The target is a bacterial protein containing a flavin reductase-like domain: MTNTELGPEALSIDERTQFRQAVSQFATGIAVVSVQAENTAEVHGMTINSFTSVSLDPPTVLISLKSGRTHGLIRNHLRFGVSVLHDEQVGLSALFSGKAPADSRPEFVVPNHSPVLRSALAWFECEVQQQVDIHDHTLFIARVTASGCVQGAPLLFFSSRYHRRQSWS

The starting design is a 74-residue minibinder: SDDELAGDPDTYTVVFDMNPEFTYGYTEAEKRAAAESTAEAGLPAAKKPAEGYKRIRIVVDYDDKLVILIHRQN

Co-folded model of the target and the binder:
């Protein structure tokens, strides 16, 4: 680069920053991946937007998780839950959220083997079939053993911001 | 310390790992506020599975820092 971006804060563009900006143009829902720690009642979860439906028959999904507590438990337990977030039942933006009334908040339940949020827009119980380690992430490809959904509006993520149906126009 | 209740049999624990994808470009104060909001939102989600426990412990990990919320059950 022979010229600096001109302005009060002349800035260089980081390739990592440019990649994140480009990826943020792919609008997604938001989900929570959750797993119960072995031999405890402790639940671990992580918010993701890396959920993809892979196959309808057999029903198969993919998630990408960074190394960490939830990742490690899934690697060992080979089971996890996914809960797609509803726009009104989980306050996720610290800058704009108030608390939802307590009786409208989701709670963890275990339909058969993995924790999911009871009031989620959609939920999936998953058994890992394959895992592929890629840098600091693992792709977990998993068979869906049970799922459900309700009517409602999703919490959306686009341009690095949370969006609700009411604010989308 | 913040971890004195880790492993306590009378405490029900939920651990949330904040994904940095959702806080890209946030200041440290904004990340901490998001983690605090996440912890508060997690408390209702834990109430039913924590029946029978004396305490609920919600841990939110962001950038290897913790926000911990402790709620004593009636």
């Amino acid at each position: 680069m022979t010229n600096t971006e001109l302005g009060p804060e002349a800035l260089s563009i980081d390739e990592r920053t440019q990649f994140r900006q480009a990826v943020s143009q792919f609008a997604t829902g938001i989900a929570v991946v959750s797993v119960q720690a072995e031999n405890t009642a402790e639940v671990h979860g992580m918010t993701i937007n890396s959920f993809t439906s892979v196959s309808l028959d057999p029903p198969t999904v993919l998630i990408s998780l960074k190394s960490g507590r939830t990742h490690g438990l899934i690697r060992n337990h080979l089971r996890f839950g996914v809960s797609v977030l509803h726009d009104e039942q989980v306050g996720l933006s610290a800058l704009f959220s108030g608390k939802a009334p307590a009786d409208s908040r989701p709670e963890f339940v275990v339909p058969n083997h993995s924790p999911v949020l009871r009031s989620a827009l959609a939920w999936f119980e998953c058994e890992v079939q394959q895992q592929v380690d890629i840098h600091d992430h693992t792709l977990f490809i998993a068979r869906v053993t049970a799922s459900g959904c309700v009517q409602g509006a999703p919490l959306l993520f686009f341009s690095s911001r949370y969006h609700r149906r009411q604010s989308w126009s | 310390s913040d971890d004195e209740l880790a492993g306590d049999p009378d405490t029900y624990t939920v651990v949330f790992d904040m994904n940095p994808e959702f806080t890209y470009g946030y200041t440290e104060a904004e990340k901490r506020a998001a983690a605090e909001s996440t912890a508060e939102a997690g408390l209702p989600a834990a109430k039913k599975p924590a029946e029978g426990y004396k305490r609920i412990r919600i841990v939110v990990d962001y950038d290897d820092k913790l926000v911990i919320l402790i709620h004593r059950q009636n």

The site centres on a target strand running from Glu42 to Ile48, which pairs backbone to backbone with the binder's first strand. The binder's following loop reaches the target's Arg20, Phe157 and Tyr162, its helix lies against a target loop from Arg105 to Phe108, and two of its aspartates meet the target's Arg69.

All structures and binding effects here are predicted, and none has been measured. Each trial makes replacements in the best binder so far, called the reference.

## Trial 1

The replacements are threonine 13 to asparagine, alanine 34 to leucine, serine 37 to tyrosine and aspartate 61 to glutamine. On the target, the threonine meets Glu42 and Val43, the aspartate forms a salt bridge with Arg69, and the other two make only glancing contact.

The bottom line is much poorer predicted binding, with no reliable placement of the binder. Losing the charge at position 61 is one plausible cause among four.

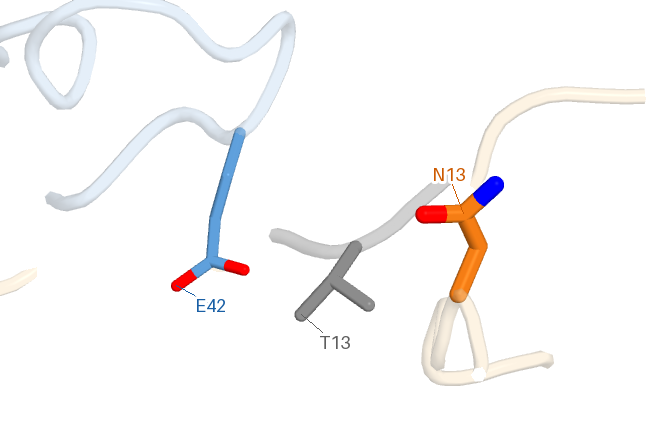
Threonine 13 to asparagine, overlaid on the reference near target Glu42, with the old side chain gray, the new one orange and target residues blue. Each close-up shows one of several predicted models, with close polar atoms joined by dashes; the text goes by what most predictions agree on, which may be fewer bonds.

## Trial 2

This trial takes valine 14 to threonine and aspartate 17 to asparagine. The valine rests on the target's Val43, while the aspartate bridges to its Arg69 and hydrogen-bonds to its Thr70.

The binder is now expected to bind far less readily, and its position is uncertain. Both replacements preserve shape, which points to chemistry: one removes a charge, and the other makes a nonpolar contact polar.

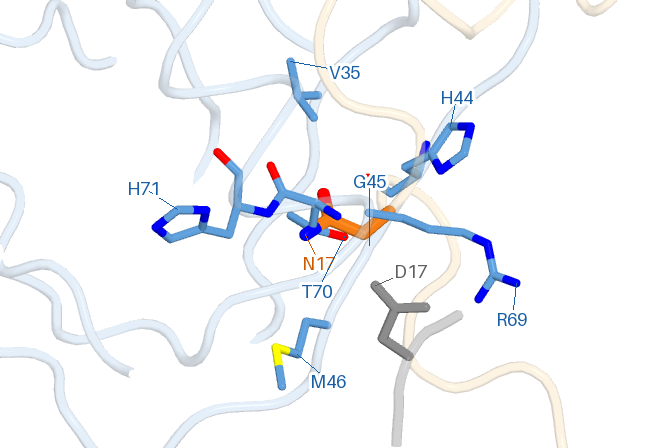
Aspartate 17 to asparagine, overlaid on the reference near target Arg69 and Thr70.

## Trial 3

Here we take threonine 13 to isoleucine, phenylalanine 16 to methionine, glutamate 21 to tyrosine and glutamate 30 to methionine. The threonine lies against target Glu42 and the phenylalanine against target Phe108; the glutamates touch little or nothing.

Under these replacements, predicted affinity falls steeply and no dependable complex emerges. Giving up an aromatic contact may contribute.

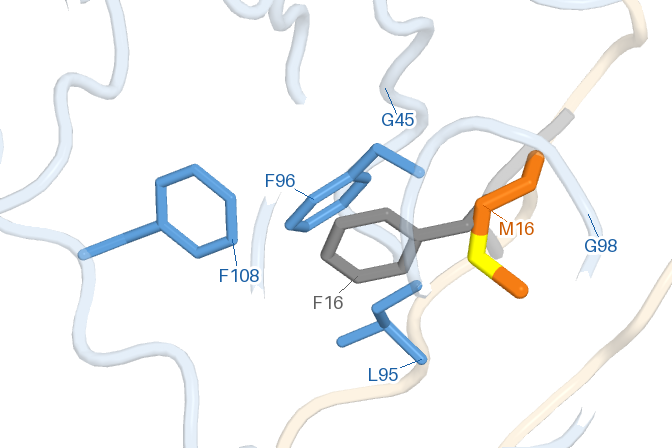
Phenylalanine 16 to methionine, near target Gly45, Leu95 and Phe108.

## Trial 4

The set is glutamate 30 to methionine, lysine 48 to methionine, proline 49 to asparagine and leucine 66 to phenylalanine. Only the lysine has a firm contact, with the target's Glu107.

This variant is predicted to lose much of its affinity and has no settled binding position. Methionine cannot complement a glutamate's charge as lysine can, though the binder's fold could also be affected.

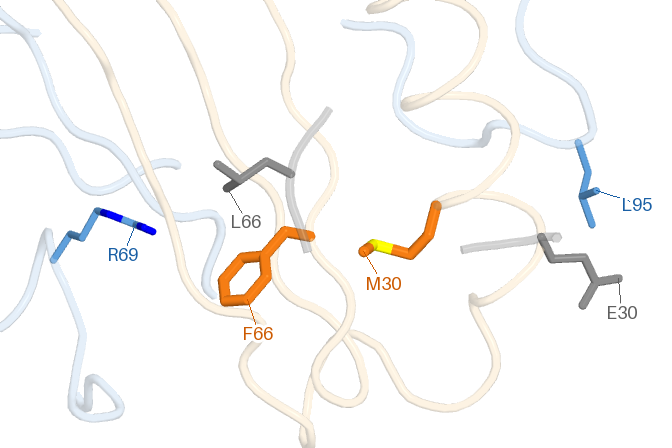
Glutamate 30 to methionine and leucine 66 to phenylalanine, overlaid on the reference with target Arg69 and Leu95.

## Trial 5

We take tyrosine 12 to phenylalanine, valine 15 to isoleucine, phenylalanine 16 to tryptophan and alanine 41 to phenylalanine. In that order, the old residues touch the target's Ala41, its Glu42 and His44, its Phe108 and, faintly, its Gly91.

Following these replacements, the target is predicted to be bound far better, and all four enter the reference. The tryptophan adds contacts with target Val32, Gly45 and Met46, and the binder's Phe41 reaches target Leu92 and Pro106. The binder's Phe12 adds target Val43, and its Ile15 adds target Arg69. Larger nonpolar side chains probably fill space left open before, but the credit cannot be divided.

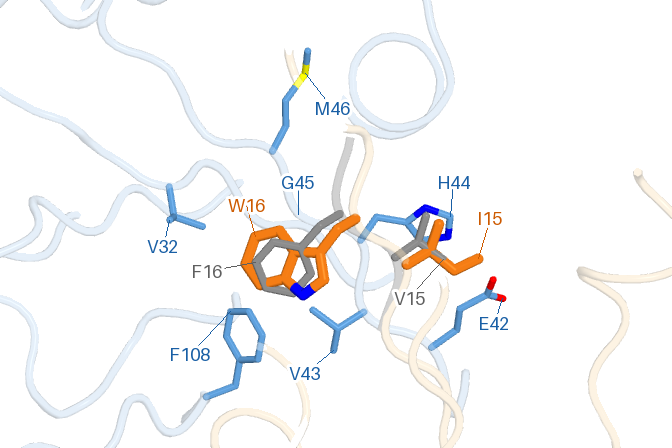
Valine 15 to isoleucine and phenylalanine 16 to tryptophan, with target Val32, His44, Met46 and Phe108.

## Trial 6

Next come aspartate 17 to glutamate and aspartate 61 to glutamate. Both aspartates form salt bridges with target Arg69, and the first also hydrogen-bonds to target Thr70.

Against the reference, this pair likely wins on binding, and it is carried forward. The binder's Glu61 keeps its bridge. Its Glu17 gives up the bridge but touches target Gly68 and hydrogen-bonds to the backbone of target Arg69 and Thr70. Backbone NH groups at the start of a helix suit a carboxylate, and the extra length may help it reach them.

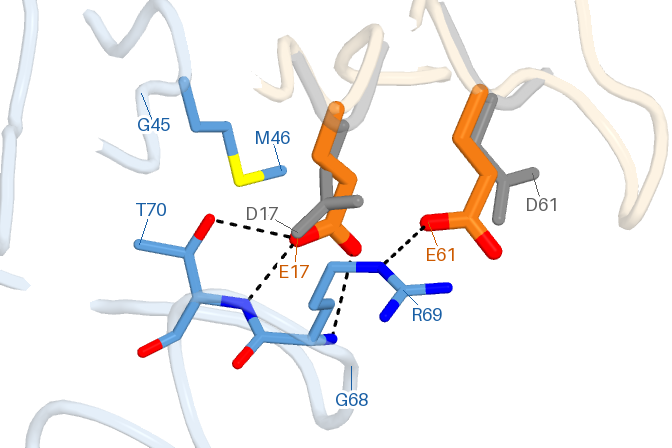
Aspartate 17 to glutamate and aspartate 61 to glutamate, with target Gly68, Arg69 and Thr70.

## Trial 7

The replacements are glutamate 21 to isoleucine and tyrosine 24 to phenylalanine. In the current reference, the glutamate forms a salt bridge with target Arg20, and the tyrosine leans on that same arginine.

The bottom line is poorer predicted binding. The phenylalanine keeps its contact, but the isoleucine only grazes the target. Removing two polar groups beside an arginine is the likely cost.

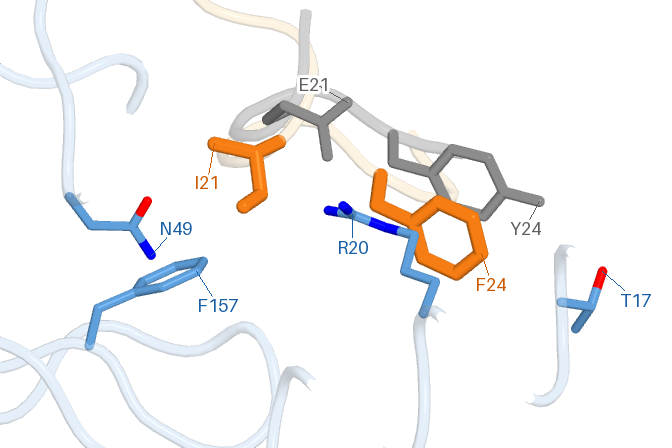
Glutamate 21 to isoleucine and tyrosine 24 to phenylalanine, near target Thr17 and Arg20.

## Trial 8

This trial takes phenylalanine 22 to tryptophan and serine 37 to asparagine. The phenylalanine nestles among the target's Thr47, Ile48, Asn49, Phe157 and Tyr162; the serine has no lasting contact.

The binder is now expected to bind less readily. The tryptophan keeps those neighbours and adds target Ile30, while the asparagine stays clear. The contacts do not explain the loss, though the larger ring may fit awkwardly.

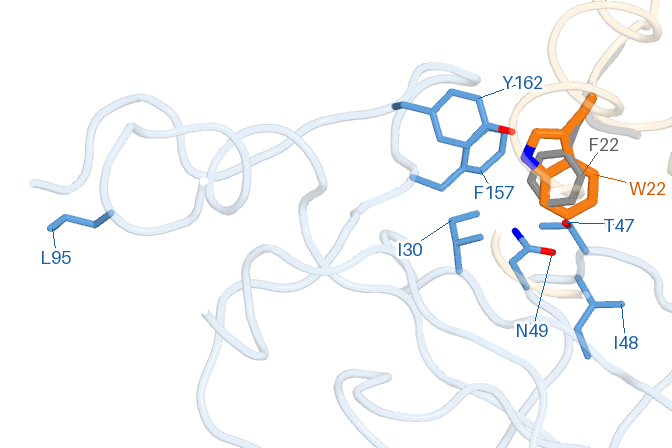
Phenylalanine 22 to tryptophan, among target Ile30, Ile48, Phe157 and Tyr162.

## Trial 9

We take threonine 11 to valine, glutamate 17 to leucine, glutamate 21 to isoleucine and phenylalanine 22 to tyrosine. On the target, the threonine brushes Ala41, the glutamates engage Thr70 and Arg20 respectively, and the phenylalanine sits by Phe157.

Modelled affinity drops sharply, and the binder cannot be placed with confidence. Nonpolar side chains cannot supply either glutamate's polar bonds, which may be reason enough.

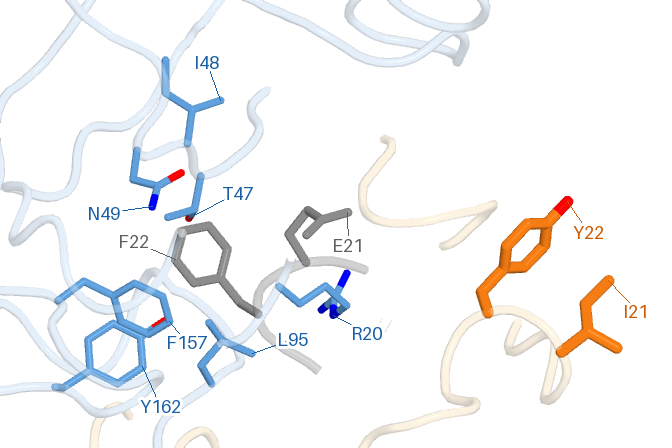
Phenylalanine 22 to tyrosine and glutamate 21 to isoleucine, overlaid on the reference near target Arg20, Phe157 and Tyr162.

## Trial 10

The set is valine 14 to isoleucine, tyrosine 24 to glutamate, alanine 34 to phenylalanine and alanine 45 to methionine. The valine and the first alanine scarcely reach the target, and the tyrosine rests on its Arg20. The binder's Ala45 makes backbone hydrogen bonds with target Pro106 and Phe108.

This variant is predicted to lose affinity. It gains a salt bridge to target Arg20 and packing on target Leu92, Ala94, Phe108 and Leu117, but the backbone bond to target Pro106 disappears. The methionine may hold the binder's helix away from that loop.

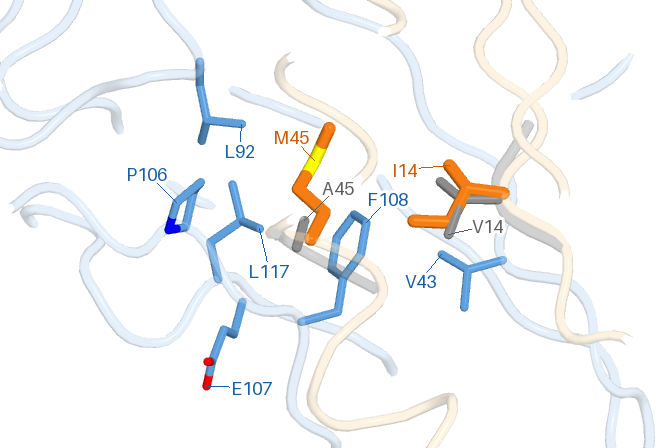
Alanine 45 to methionine and valine 14 to isoleucine, with target Leu92, Pro106, Phe108 and Leu117.

## Trial 11

Here we take phenylalanine 12 to valine, threonine 13 to lysine, isoleucine 15 to tyrosine and proline 44 to tyrosine. The first three line the target strand from Ala41 to Gly45, and the proline touches target Arg105.

The target is predicted to be bound far worse than by the reference. The tyrosines add hydrogen bonds to target Arg69 and Arg105, but the valine loses most of its packing, and position 13 loses its backbone bond to target Ala41. A loosened strand end probably outweighs the additions.

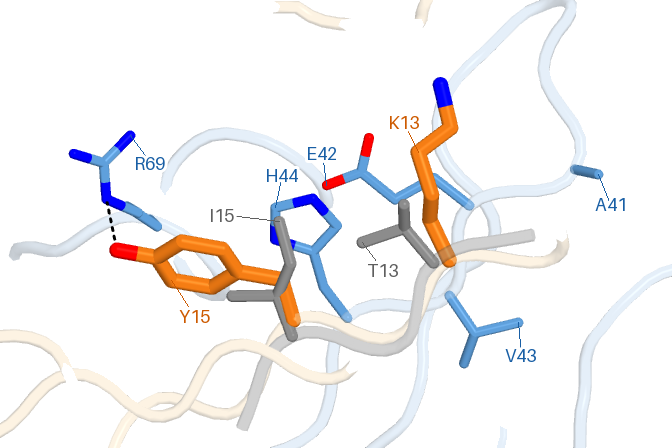
Isoleucine 15 to tyrosine and threonine 13 to lysine, with target Glu42, His44 and Arg69.

## Trial 12

The replacements are threonine 13 to leucine, asparagine 19 to glutamine, tyrosine 26 to methionine and lysine 48 to tyrosine. On the target, the old residues respectively touch Glu42, hydrogen-bond to the Thr47 backbone, skim Leu95 and lie against Glu107.

Against the reference, this set likely loses on binding by a wide margin. The leucine keeps the strand pairing and the methionine settles on target Leu95. However, the glutamine misses the hydrogen bond and the new tyrosine hardly reaches target Glu107; either loss could matter.

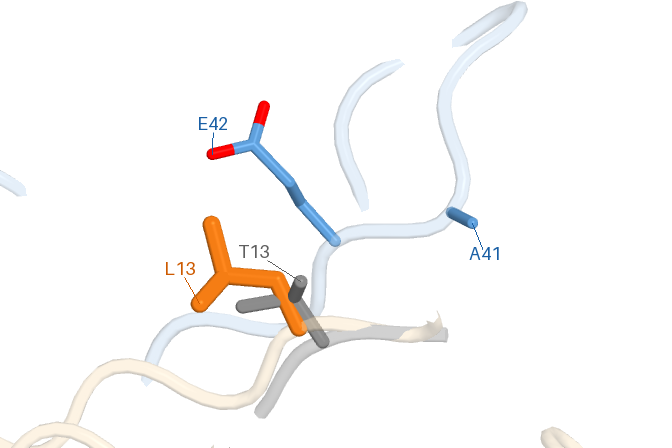
Threonine 13 to leucine, beside target Ala41 and Glu42.

## Trial 13

This trial takes methionine 18 to isoleucine and tyrosine 24 to phenylalanine. The methionine just brushes target Met46, and the tyrosine lies on target Arg20.

The bottom line is much poorer predicted binding, without a trustworthy complex. The old contacts explain little, though a branched side chain at position 18 might distort the binder's loop.

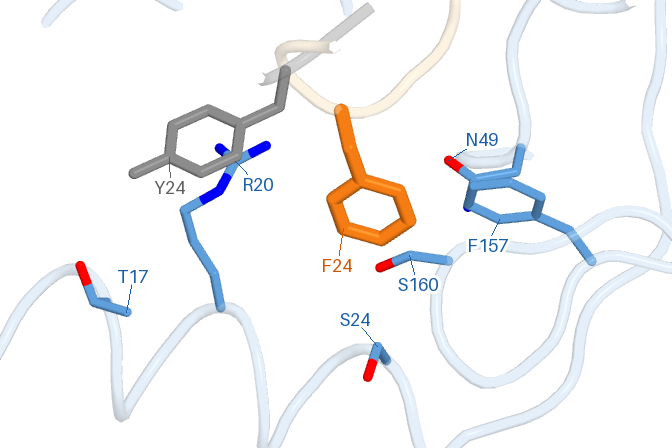
Tyrosine 24 to phenylalanine, overlaid on the reference near target Thr17, Arg20 and Ser24.

## Trial 14

We pair tyrosine 24 to phenylalanine with alanine 34 to proline. The tyrosine's partner is again target Arg20, while the alanine, in the binder's helix, is in faint contact with target Ala94.

The binder is expected to bind far less readily, and its placement is unresolved. Proline tends to break helices. Still, three losing variants now share phenylalanine at position 24, so the missing hydroxyl is also suspect.

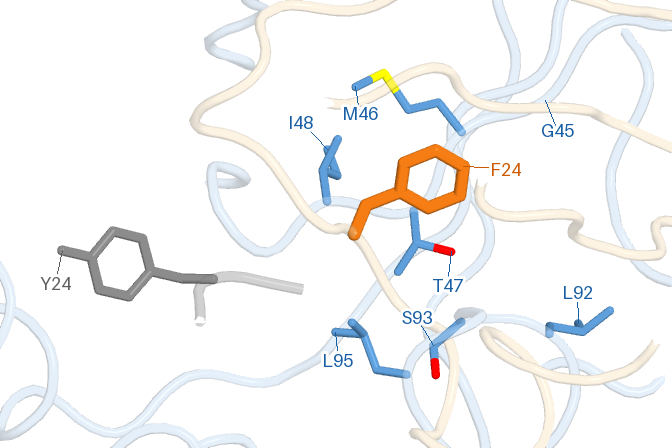
Tyrosine 24 to phenylalanine, overlaid on the reference, with target Met46, Thr47, Ile48 and Leu95.

## Trial 15

Next come proline 49 to glutamate and glutamate 61 to lysine. The proline rests on target Phe108, and the glutamate bridges to target Arg69.

Under this pair, predicted affinity moves far downward. Position 49 keeps its contact, but the lysine no longer engages the target. Charge reversal beside an arginine is the likelier cause, consistent with the loss when glutamine occupied position 61.

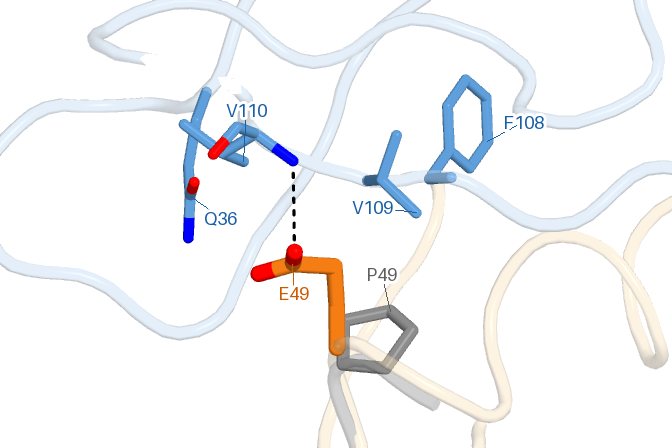
Proline 49 to glutamate, near target Gln36 and Phe108.

## Trial 16

The set is threonine 13 to alanine, proline 44 to aspartate, tyrosine 53 to serine and arginine 57 to lysine. These touch the target's Glu42, Arg105, Ala41 and, weakly, Glu42 again.

The variant is predicted to roughly keep the reference's affinity and is not adopted. The alanine preserves both backbone bonds, the aspartate shifts to target Pro106, and the serine and lysine lose contact. The binder's Ala45 also loses its bond to target Pro106, so that bond alone is unlikely to explain trial 10.

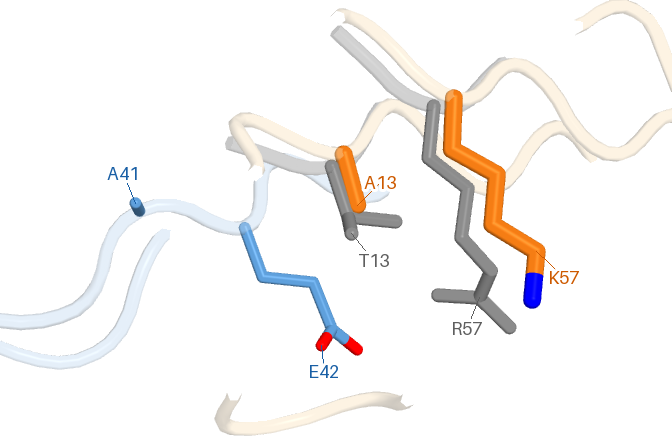
Threonine 13 to alanine and arginine 57 to lysine, near target Ala41 and Glu42.

## Trial 17

We take threonine 23 to valine and tyrosine 24 to glutamate. The threonine has no stable partner, and the tyrosine packs against target Arg20.

The target is predicted to be bound about as well as before, so the reference stands. The valine grazes target Ala94, and the glutamate adds a salt bridge to target Arg20. Position 24 seems to tolerate another polar side chain, suggesting that trial 10 suffered from its bulkier replacements.

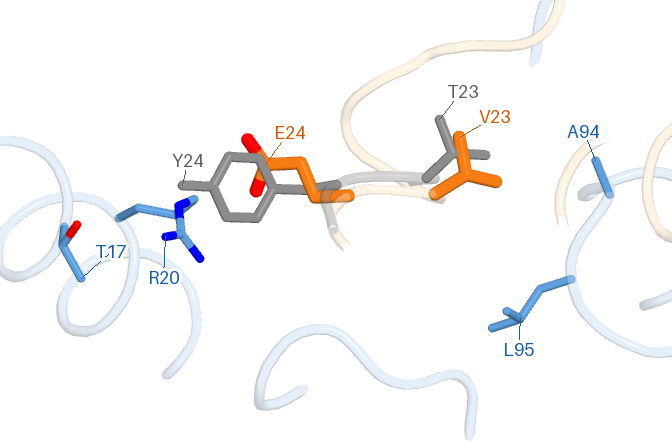
Tyrosine 24 to glutamate and threonine 23 to valine, with target Arg20 and Ala94.

## Trial 18

The replacements are glutamate 17 to arginine, lysine 48 to methionine, proline 49 to tyrosine and tyrosine 53 to tryptophan. The glutamate hydrogen-bonds to target Arg69 and Thr70, and the others touch target Glu107, Phe108 and Ala41 respectively.

Against the reference, this set likely loses heavily on binding, and no convincing complex forms. Putting a positive charge beside target Arg69 is a probable contributor.

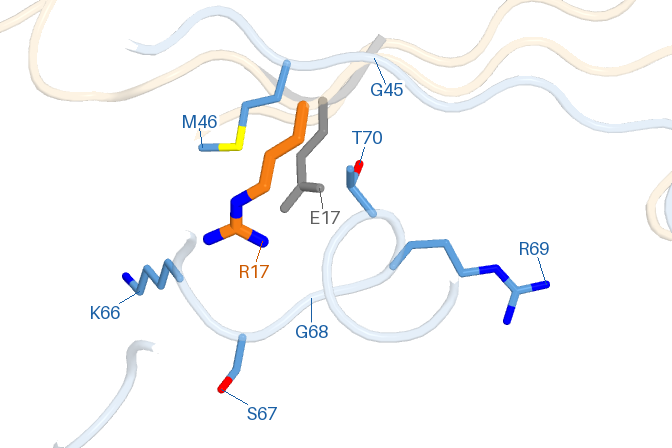
Glutamate 17 to arginine, overlaid on the reference near target Gly68, Arg69 and Thr70.

## What the predictions favor

The best design combines the replacements of trials 5 and 6. It is confidently placed and predicted to bind far better than the start: SDDELAGDPDTFTVIWEMNPEFTYGYTEAEKRAAAESTAEFGLPAAKKPAEGYKRIRIVVEYDDKLVILIHRQN

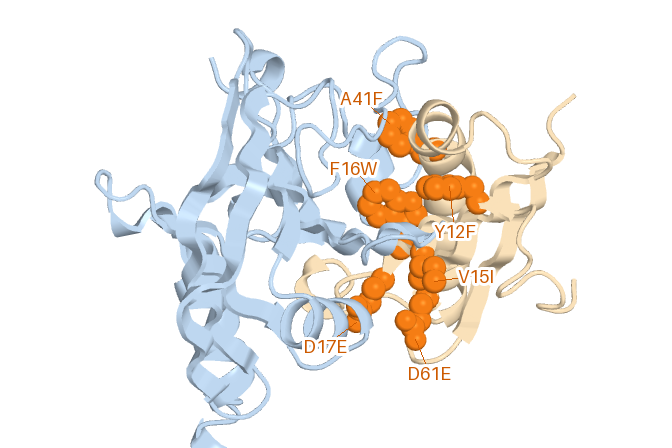
The final complex, with the target pale blue, the binder pale orange and side chains that differ from the start as orange spheres.

The predictions favor a binder strand paired with the target from Ala41 to Gly45, supported by large nonpolar side chains: the binder's Phe12, Ile15 and Trp16, with its Phe41 over target Leu92 and Pro106. Binder position 13 works mainly through its backbone and appears to suit threonine or alanine. Binder positions 17 and 61 call for acids near target Arg69 and Thr70, with the glutamate pair doing best.

In the binder's loop, they favor Asn19 for the target's Thr47 backbone, Phe22 beside target Phe157 and Tyr162, and Glu21 with a polar residue at 24 for target Arg20. In its helix, they favor a small Ala45 against the target loop and Lys48 by target Glu107.

Since replacements always came in groups, each preference is an inference. With that caution, the predictions argue against neutral or positive side chains at binder positions 17 and 61, larger rings at 22, phenylalanine at 24, proline in mid-helix, and bulk that adds contacts at the expense of backbone hydrogen bonds.